# A nanobody against a Mycenaceae DRBM domain

The binder covers a surface where helices lie alongside a stretch of strand and loop. This patch, a mixture of nonpolar, polar and charged side chains, belongs to a DRBM domain-containing protein from Mycenaceae, and the sequence may be just one domain of it.

Target: MASSVTRMNNYLQSKGQAHLLSWSESSSGPSNQIAWTIQCKVDGDVLGTGVADTKASAREAAASQALQTLGL

Starting nanobody (VHH): QVQLVESGGGSAQPGGSLRLSCAVSGSGIAVLAAGWFRQAPGKQRELVARISRSGDDINYADSVKGRFTISRDNGWNTVYLQSNSLKPEDSAVYYCNVRVLNLETIRKADYWGQGTQVTVSS

This is the structural model for those sequences.
Amino acid sequence: MASSVTRMNNYLQSKGQAHLLSWSESSSGPSNQIAWTIQCKVDGDVLGTGVADTKASAREAAASQALQTLGL
Amino acid sequence: QVQLVESGGGSAQPGGSLRLSCAVSGSGIAVLAAGWFRQAPGKQRELVARISRSGDDINYADSVKGRFTISRDNGWNTVYLQSNSLKPEDSAVYYCNVRVLNLETIRKADYWGQGTQVTVSS
């Protein structure tokens, strides 16, 4: 099963709008407990936010929430 | 097509409270932001409060800070304005606004309600 990040890319690509997908990243917390916050954005608007101990997991969570916002 | 239905307006005494609601309906859209604007006779429409999905940011007009609270349900199907400590200056027609993303075209659009009157006695 494709990741939520891949599904977001595929969805926008199917609409000819893949270039509108972008991500923001920030981190917080002490070095041994870093929390990454990633936002999945379409045309600058946040559709999903993910928080996790790795960037990859946070991005996947953000994409998953964005898919829910889109009803996918 | 997106439809917005405002409710909760009416008359209040100074110092009173009203809770405005805006029901958002429509298919094929995702709500990106919602807000309340108001317009008194002879004046321009002004922002009262706005909430956006971008970091769940909330903005208020200076004239209502500490008195008004904007909120929404988890699904962004309803947006609220809790209006406390009302003053005669708050009398206006209040309009709900939502910004949506069209899921097919990936285009953004703003929609407006028809307005609900708030009247605070002097």
């Amino acid at each position: 099963m494709a990741s939520s990040v891949t599904r977001m890319n595929n969805y926008l690509q199917s609409k000819g709008q893949a270039h509108l997908l972008s991500w923001s990243e920030s981190s917080s917390g002490p070095s041994n407990q870093i929390a990454w916050t990633i936002q999945c954005k379409v045309d600058g608007d946040v559709l999903g936010t993910g928080v996790a101990d790795t960037k990859a997991s946070a991005r996947e969570a953000a994409a998953s929430q964005a898919l829910q916002t889109l009803g996918l | 097509q997106v439809q917005l239905v405002e409710s909760g307006g009416g008359s209040a005494q100074p110092g009173g409270s009203l809770r405005l609601s805006c029901a958002v309906s429509g298919s094929g859209i995702a709500v990106l932001a919602a807000g309340w604007f108001r317009q008194a006779p002879g004046k321009q429409r002004e922002l009262v409060a706005r909430i956006s999905r971008s970091g769940d940011d909330i903005n208020y007009a200076d004239s209502v800070k500490g008195r008004f609270t904007i909120s929404r349900d988890n699904g962004w199907n309803t947006v609220y304005l809790q209006s406390n400590s009302l003053k005669p200056e708050d009398s206006a027609v209040y309009y709900c606004n939502v910004r949506v993303l069209n899921l097919e075209t990936i285009r953004k659009a703003d929609y407006w309600g028809q307005g609900t009157q708030v009247t605070v006695s002097s």

Numbering is sequential along each chain and follows no antibody scheme. Structures and outcomes are computed rather than measured, with each binding change reflecting how a structure prediction model rates the variant's interface.

Every step mutates the nanobody's CDR loops and is compared with the parent sequence, the best design so far. The starting nanobody has no reliably modelled position on the target.

## Step 1

Q: What does Leu32Lys + Leu103Phe do, adding a charge to CDR1 and a ring to CDR3?

A: The variant is predicted to bind worse and is dropped. Neither it nor the parent sequence docks reliably, so no contacts explain the difference.

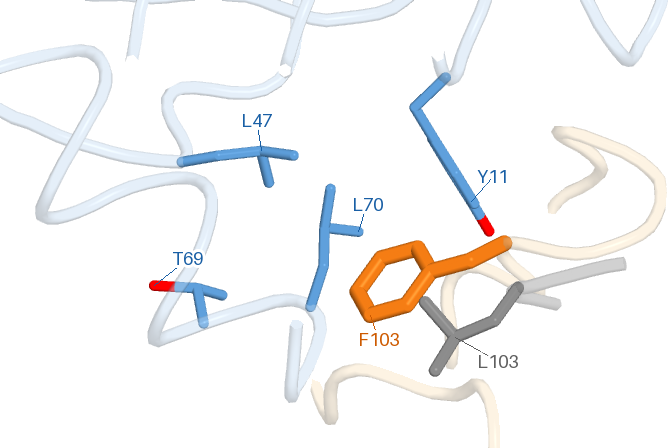
Leu103Phe near target Tyr11, Leu47, Thr69 and Leu70, with the old side chain gray, the new one orange and target residues blue. These views use one predicted model apiece and draw its polar contacts as dashes; the description keeps to bonds found in a majority of the models.

## Step 2

Q: How does Ser54Tyr + Lys108Arg fare, with a larger CDR2 residue and a different positive side chain in CDR3?

A: The predicted effect is negative, and neither mutation is kept. The nanobody's placement stays uncertain, leaving the cause unknown.

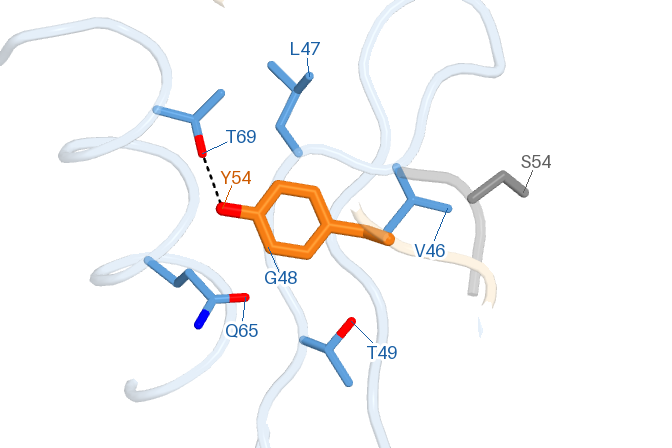
Ser54Tyr beside target Val46, Leu47, Gly48 and Gln65.

## Step 3

Q: What follows from Leu103Trp + Ile106Met, which puts a bulky ring and a flexible chain into CDR3?

A: This pair is computed to be unfavorable and is discarded. Both positions remain hydrophobic, but there is no dependable pose in which to judge their fit.

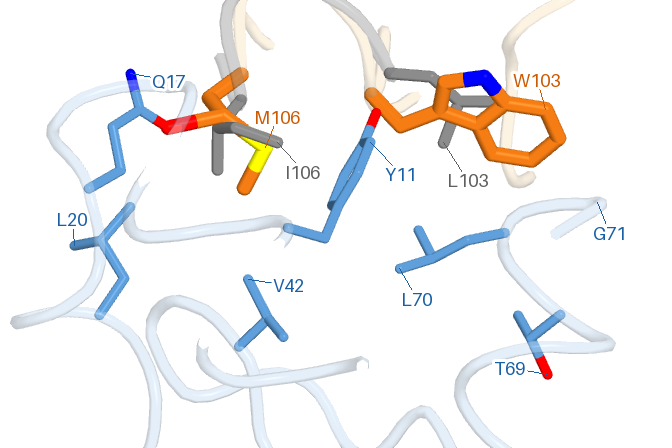
Leu103Trp + Ile106Met with target Tyr11, Leu20, Val42 and Leu70.

## Step 4

Q: What happens when Arg53Leu + Lys108Thr removes positive charges from CDR2 and CDR3?

A: Predicted binding is about unchanged, so the parent sequence stays. The pose is still unresolved, and a tie cannot show whether both mutations are neutral or one offsets the other.

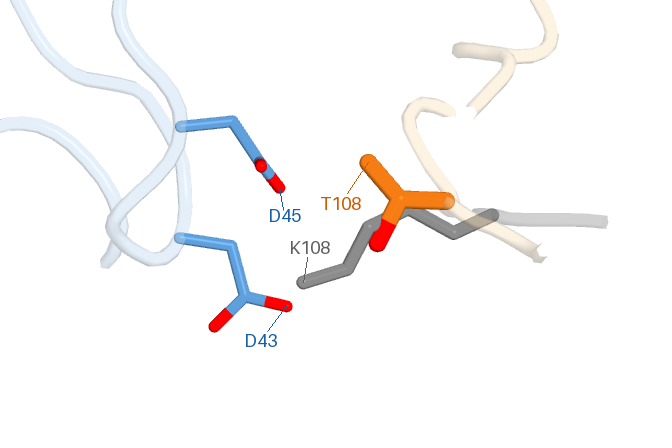
Lys108Thr near target Asp43 and Asp45.

## Step 5

Q: What comes of the conservative pair Arg53Lys + Ile106Leu, in CDR2 and CDR3?

A: It is predicted to weaken binding and is set aside. Charge and hydrophobicity are preserved, and no trustworthy interface emerges to account for the loss.

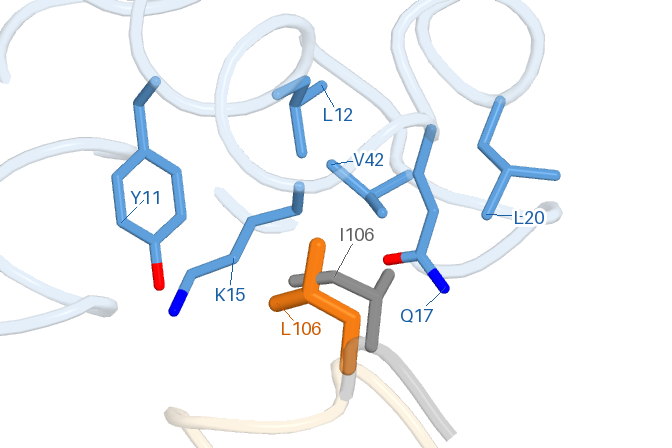
Ile106Leu among target Tyr11, Leu12, Lys15 and Gln17.

## Step 6

Q: What does Ala30Val + Ser54Phe do, adding nonpolar bulk to CDR1 and CDR2?

A: The variant is predicted to bind better and becomes the parent sequence. A well-defined pose appears, with Val30 against the target's helical Thr69. Phe54 lies on target Val46 and Leu47 in the strand and reaches the helical Gln65.

The larger side chains plausibly cover surface that alanine and serine could not, though their shares of the gain are not separable. The similar tyrosine in step 2 came with a different partner mutation, so its hydroxyl cannot be singled out.

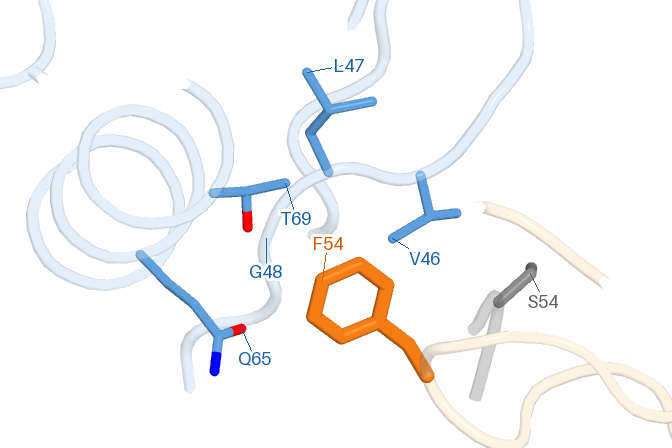
Ser54Phe with target Val46, Leu47, Gln65 and Thr69, the old binder superimposed on the new pose.

## Step 7

Q: How does Asp56Ser + Ile106Met fare, removing a CDR2 charge and unbranching a CDR3 side chain?

A: Its predicted effect is negative, and it is not kept. In the parent sequence, Asp56 only grazes target Gln39 and Val46, while Ile106 rests on target Tyr11. The variant has no dependable pose. Flexible methionine may sit less well against the ring, but either mutation could be responsible.

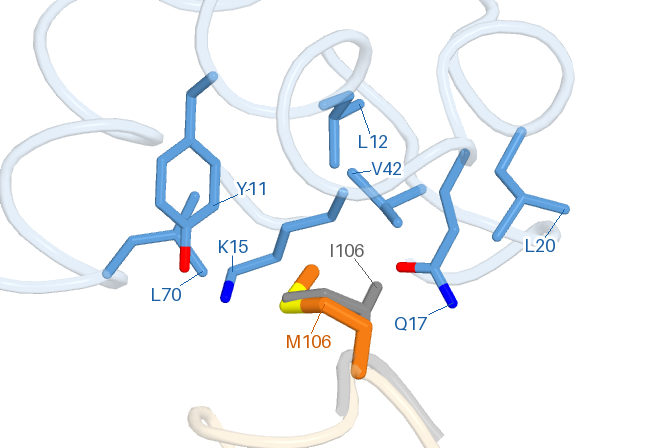
Ile106Met near target Tyr11, Leu12, Lys15 and Gln17.

## Step 8

Q: What follows from Leu32Ile + Leu101Tyr, replacing leucines in CDR1 and CDR3?

A: The model predicts worse binding, so both leucines stay. Leu32 lies against target Asp45 and Leu101 against target Leu47, but the variant cannot be placed reliably. Shifting a branch or adding a ring may spoil the fit along this strand.

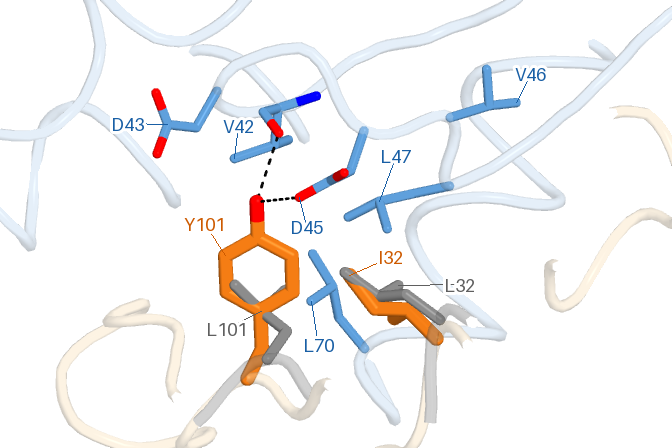
Leu32Ile + Leu101Tyr with target Asp45, Val46 and Leu47.

## Step 9

Q: What does Thr105Tyr + Ile106Thr do to these CDR3 neighbors?

A: The pair is computed to be unfavorable and is dropped. Thr105 only brushes target Gln17 in the parent sequence, whereas Ile106 packs against target Tyr11. The mutations leave the pose uncertain, perhaps because threonine offers that ring less nonpolar surface, although the new tyrosine could also interfere.

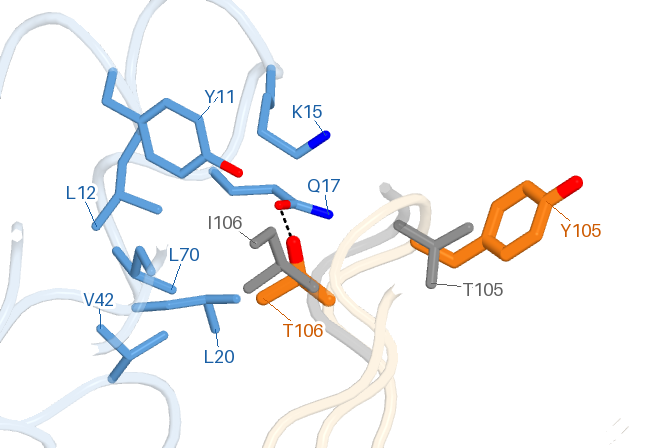
Thr105Tyr + Ile106Thr near target Tyr11, Lys15 and Gln17.

## Step 10

Q: What happens with Asp56Lys + Thr105Val, which reverses a CDR2 charge and removes a CDR3 hydroxyl?

A: Binding is predicted to weaken, and the parent sequence stands. The defined pose disappears, even though Asp56 merely skims target Gln39 and Val46, and Thr105 target Gln17. Such faint contacts do not explain the result.

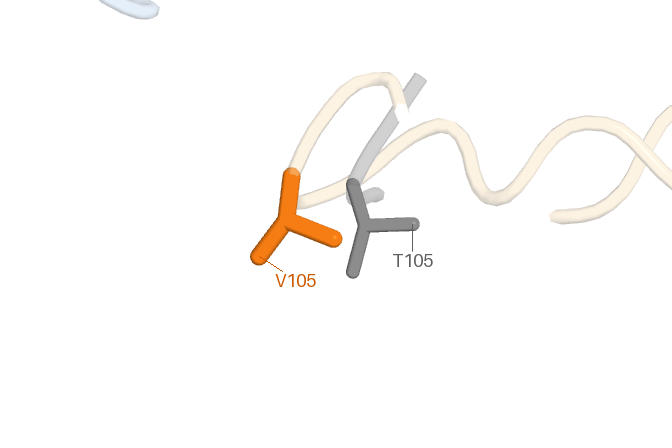
Thr105Val, with no target residue close enough to be drawn.

## Step 11

Q: How does Leu32Phe + Glu104Val fare, enlarging a CDR1 residue and neutralizing one in CDR3?

A: This variant is predicted to bind worse and is discarded. In the parent sequence, Leu32 meets target Asp45 and the backbone of Glu104 hydrogen-bonds to target Lys15. No reliable pose survives. Valine could still make a backbone bond, so the trouble may be the lost negative charge near the lysine, or the ring's bulk at position 32.

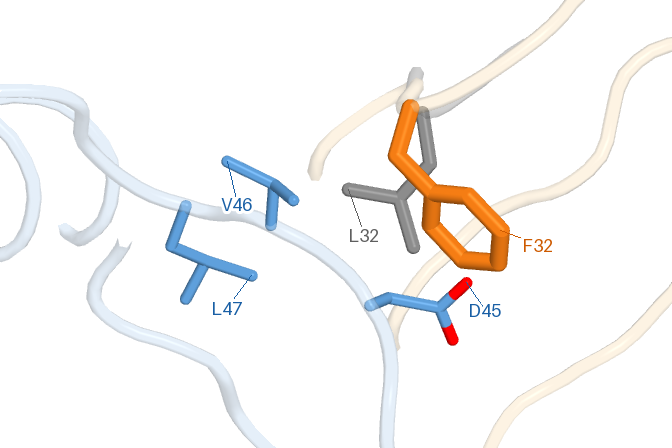
Leu32Phe beside target Asp45, Val46 and Leu47.

## Step 12

Q: What comes of Leu103Val + Ile106Leu, reshaping two hydrophobic CDR3 residues?

A: The pair is predicted to strengthen binding, and both mutations are carried forward. Val103 keeps the old leucine's backbone hydrogen bond to target Tyr11 and its contact with target Leu70, and also packs against Tyr11. Leu106 extends isoleucine's Tyr11 contact to target Leu12, Lys15 and Gln17.

Elsewhere, the binder's Glu104 gains a salt bridge to target Lys15 and Val30 reaches target Leu70, while Leu101 eases off target Leu47. The loop seems to seat more snugly against the helices, though neither mutation can take sole credit. Ile106Leu also appears in step 5, but with another partner and no settled pose.

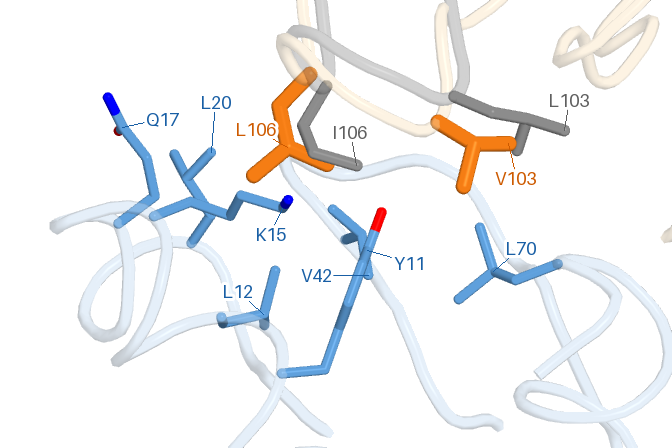
Leu103Val + Ile106Leu among target Tyr11, Leu12, Lys15, Gln17 and Leu70.

## Step 13

Q: What does Phe54Thr + Val103Glu do, bringing polar groups into CDR2 and CDR3?

A: The predicted effect is negative, so neither is adopted. Phe54 covers target Val46, Leu47 and Thr69 in the parent sequence, but threonine reaches only Val46. Glu103 keeps the backbone bond to target Tyr11 while losing valine's packing against Tyr11 and Leu70.

The binder's Glu104 salt bridge also goes, as do the contacts of Val30 with target Leu70 and Leu106 with target Leu12. Reduced nonpolar coverage is a likely cause.

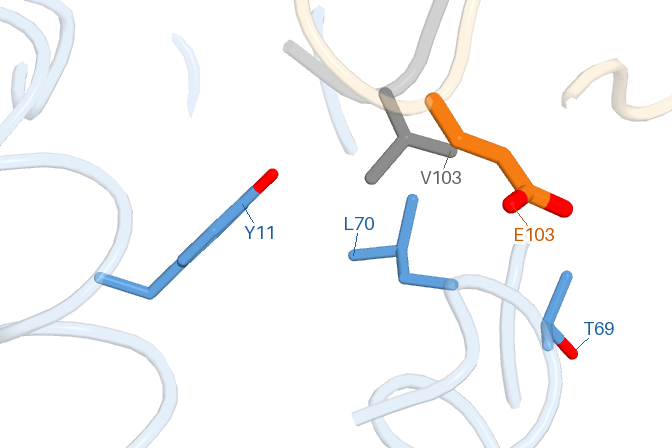
Val103Glu with target Tyr11, Thr69 and Leu70.

## Step 14

Q: What follows from Leu101Lys + Leu106Ile, adding a CDR3 charge and restoring the original isoleucine?

A: The variant is predicted to bind far worse and is dropped. In the parent sequence, Leu101 only lightly meets target Leu47 and Leu70, while Leu106 nestles among target Tyr11, Leu12, Lys15 and Gln17. The pose now becomes uncertain. Isoleucine is compatible with a defined pose in step 6, which casts suspicion on a lysine near nonpolar surface, but the effects are not separated.

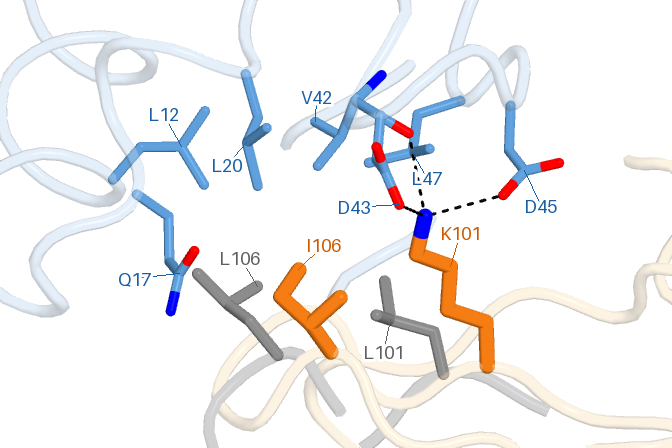
Leu101Lys + Leu106Ile near target Leu12, Gln17, Val42 and Leu47.

## Step 15

Q: How does Val103Ser fare alone, placing a small polar residue in CDR3?

A: It is computed to be strongly unfavorable, and valine stays. Serine retains the backbone bond to target Tyr11 but no longer packs against Tyr11 or Leu70. The binder's Leu106 also loses target Leu12, and Leu101's return to target Leu47 does not compensate. This single mutation suggests that nonpolar contact at position 103 matters in its own right.

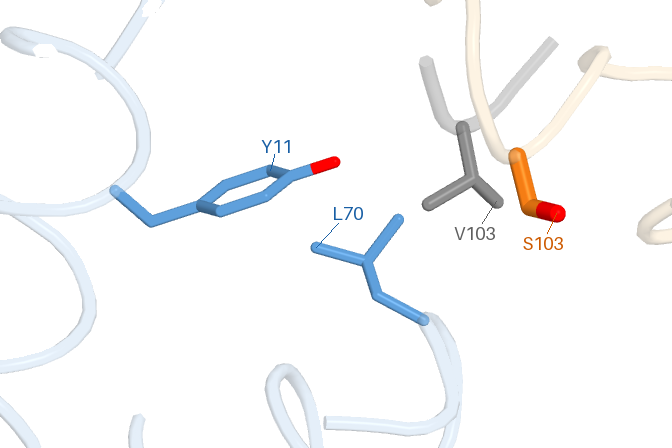
Val103Ser beside target Tyr11 and Leu70.

## Step 16

Q: What does Arg53Leu do alone, exchanging a CDR2 charge for a nonpolar side chain?

A: The variant is predicted to bind far better and becomes the parent sequence. Arginine scarcely reaches target Thr69, whereas leucine packs against target Leu47. The neighboring Phe54 trades its contact with target Thr69 for one with target Gly48.

Leucine probably suits this hydrophobic strand better than a charge with no partner. The same mutation gives no net gain in step 4, where the pose is unsettled and Lys108Thr accompanies it.

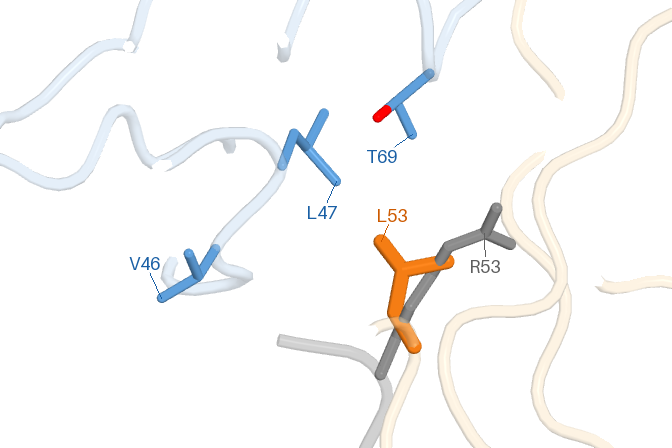
Arg53Leu with target Val46, Leu47 and Thr69.

## Step 17

Q: What happens with Leu53Phe + Val103Asn, putting a ring in CDR2 and an amide in CDR3?

A: The predicted effect is strongly negative, and both are discarded. Phe53 makes no steady target contact in place of leucine's with Leu47. Asn103, like serine and glutamate, keeps the backbone bond to target Tyr11 but loses the packing against Tyr11 and Leu70.

The binder's Phe54 leaves target Gly48 and Gln65 for Thr69 and a backbone bond to Thr49. Val30 loses target Leu70, while Leu101 regains target Leu47. The new contacts apparently cannot replace the lost packing, and both mutations may contribute.

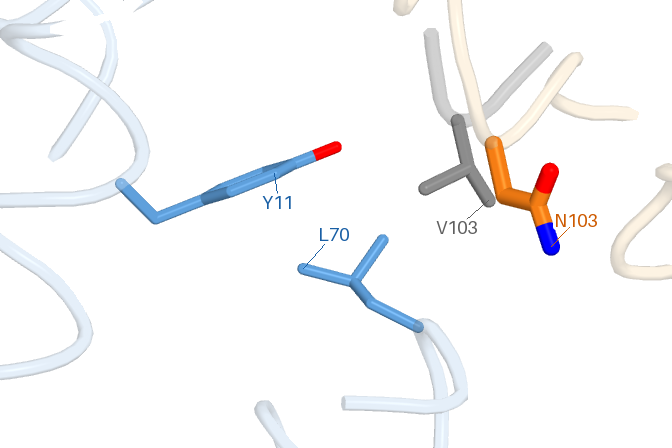
Val103Asn beside target Tyr11 and Leu70.

## What does this target want from a binder?

The best design comes from step 16 and carries Ala30Val + Arg53Leu + Ser54Phe + Leu103Val + Ile106Leu. It has a confidently modelled interface and is predicted to bind far better than the starting nanobody.

Final nanobody: QVQLVESGGGSAQPGGSLRLSCAVSGSGIVVLAAGWFRQAPGKQRELVARISLFGDDINYADSVKGRFTISRDNGWNTVYLQSNSLKPEDSAVYYCNVRVLNVETLRKADYWGQGTQVTVSS

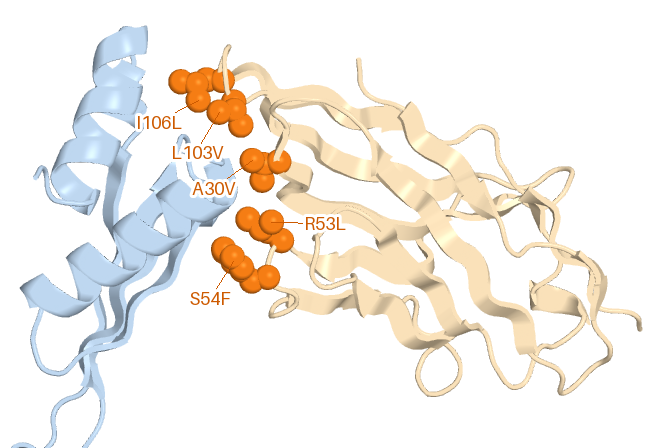
The final complex, with the target pale blue, the binder pale orange and side chains that differ from the start as orange spheres.

The predictions favor well-fitted hydrophobic side chains on both parts of the site. Against the target's helices, the binder's Val103 packs on Tyr11 and Leu70, Leu106 lies among Tyr11, Leu12, Lys15 and Gln17, and Val30 covers Thr69 and Leu70. Along the target's strand, the binder's Leu53 meets Leu47, Leu32 meets Asp45, and the ring of Phe54 spans Val46, Leu47 and Gly48, reaching the helical Gln65.

Charges appear suited to places where they have partners. The binder's Glu104 forms a salt bridge with target Lys15, and Lys108 pairs with target Asp43 and Asp45, also hydrogen-bonding to the Asp43 backbone. Neither binder residue is tested alone.

The clearest things to avoid are a polar side chain at binder position 103 and arginine at 53, each supported by a single mutation. Paired mutations argue more tentatively against a ring at 53, a small polar residue at 54 or 106, and replacing the leucines at 32 and 101. Overall, the predictions favor compact aliphatic residues at 30, 53, 103 and 106, phenylalanine at 54, and complementary charges at 104 and 108.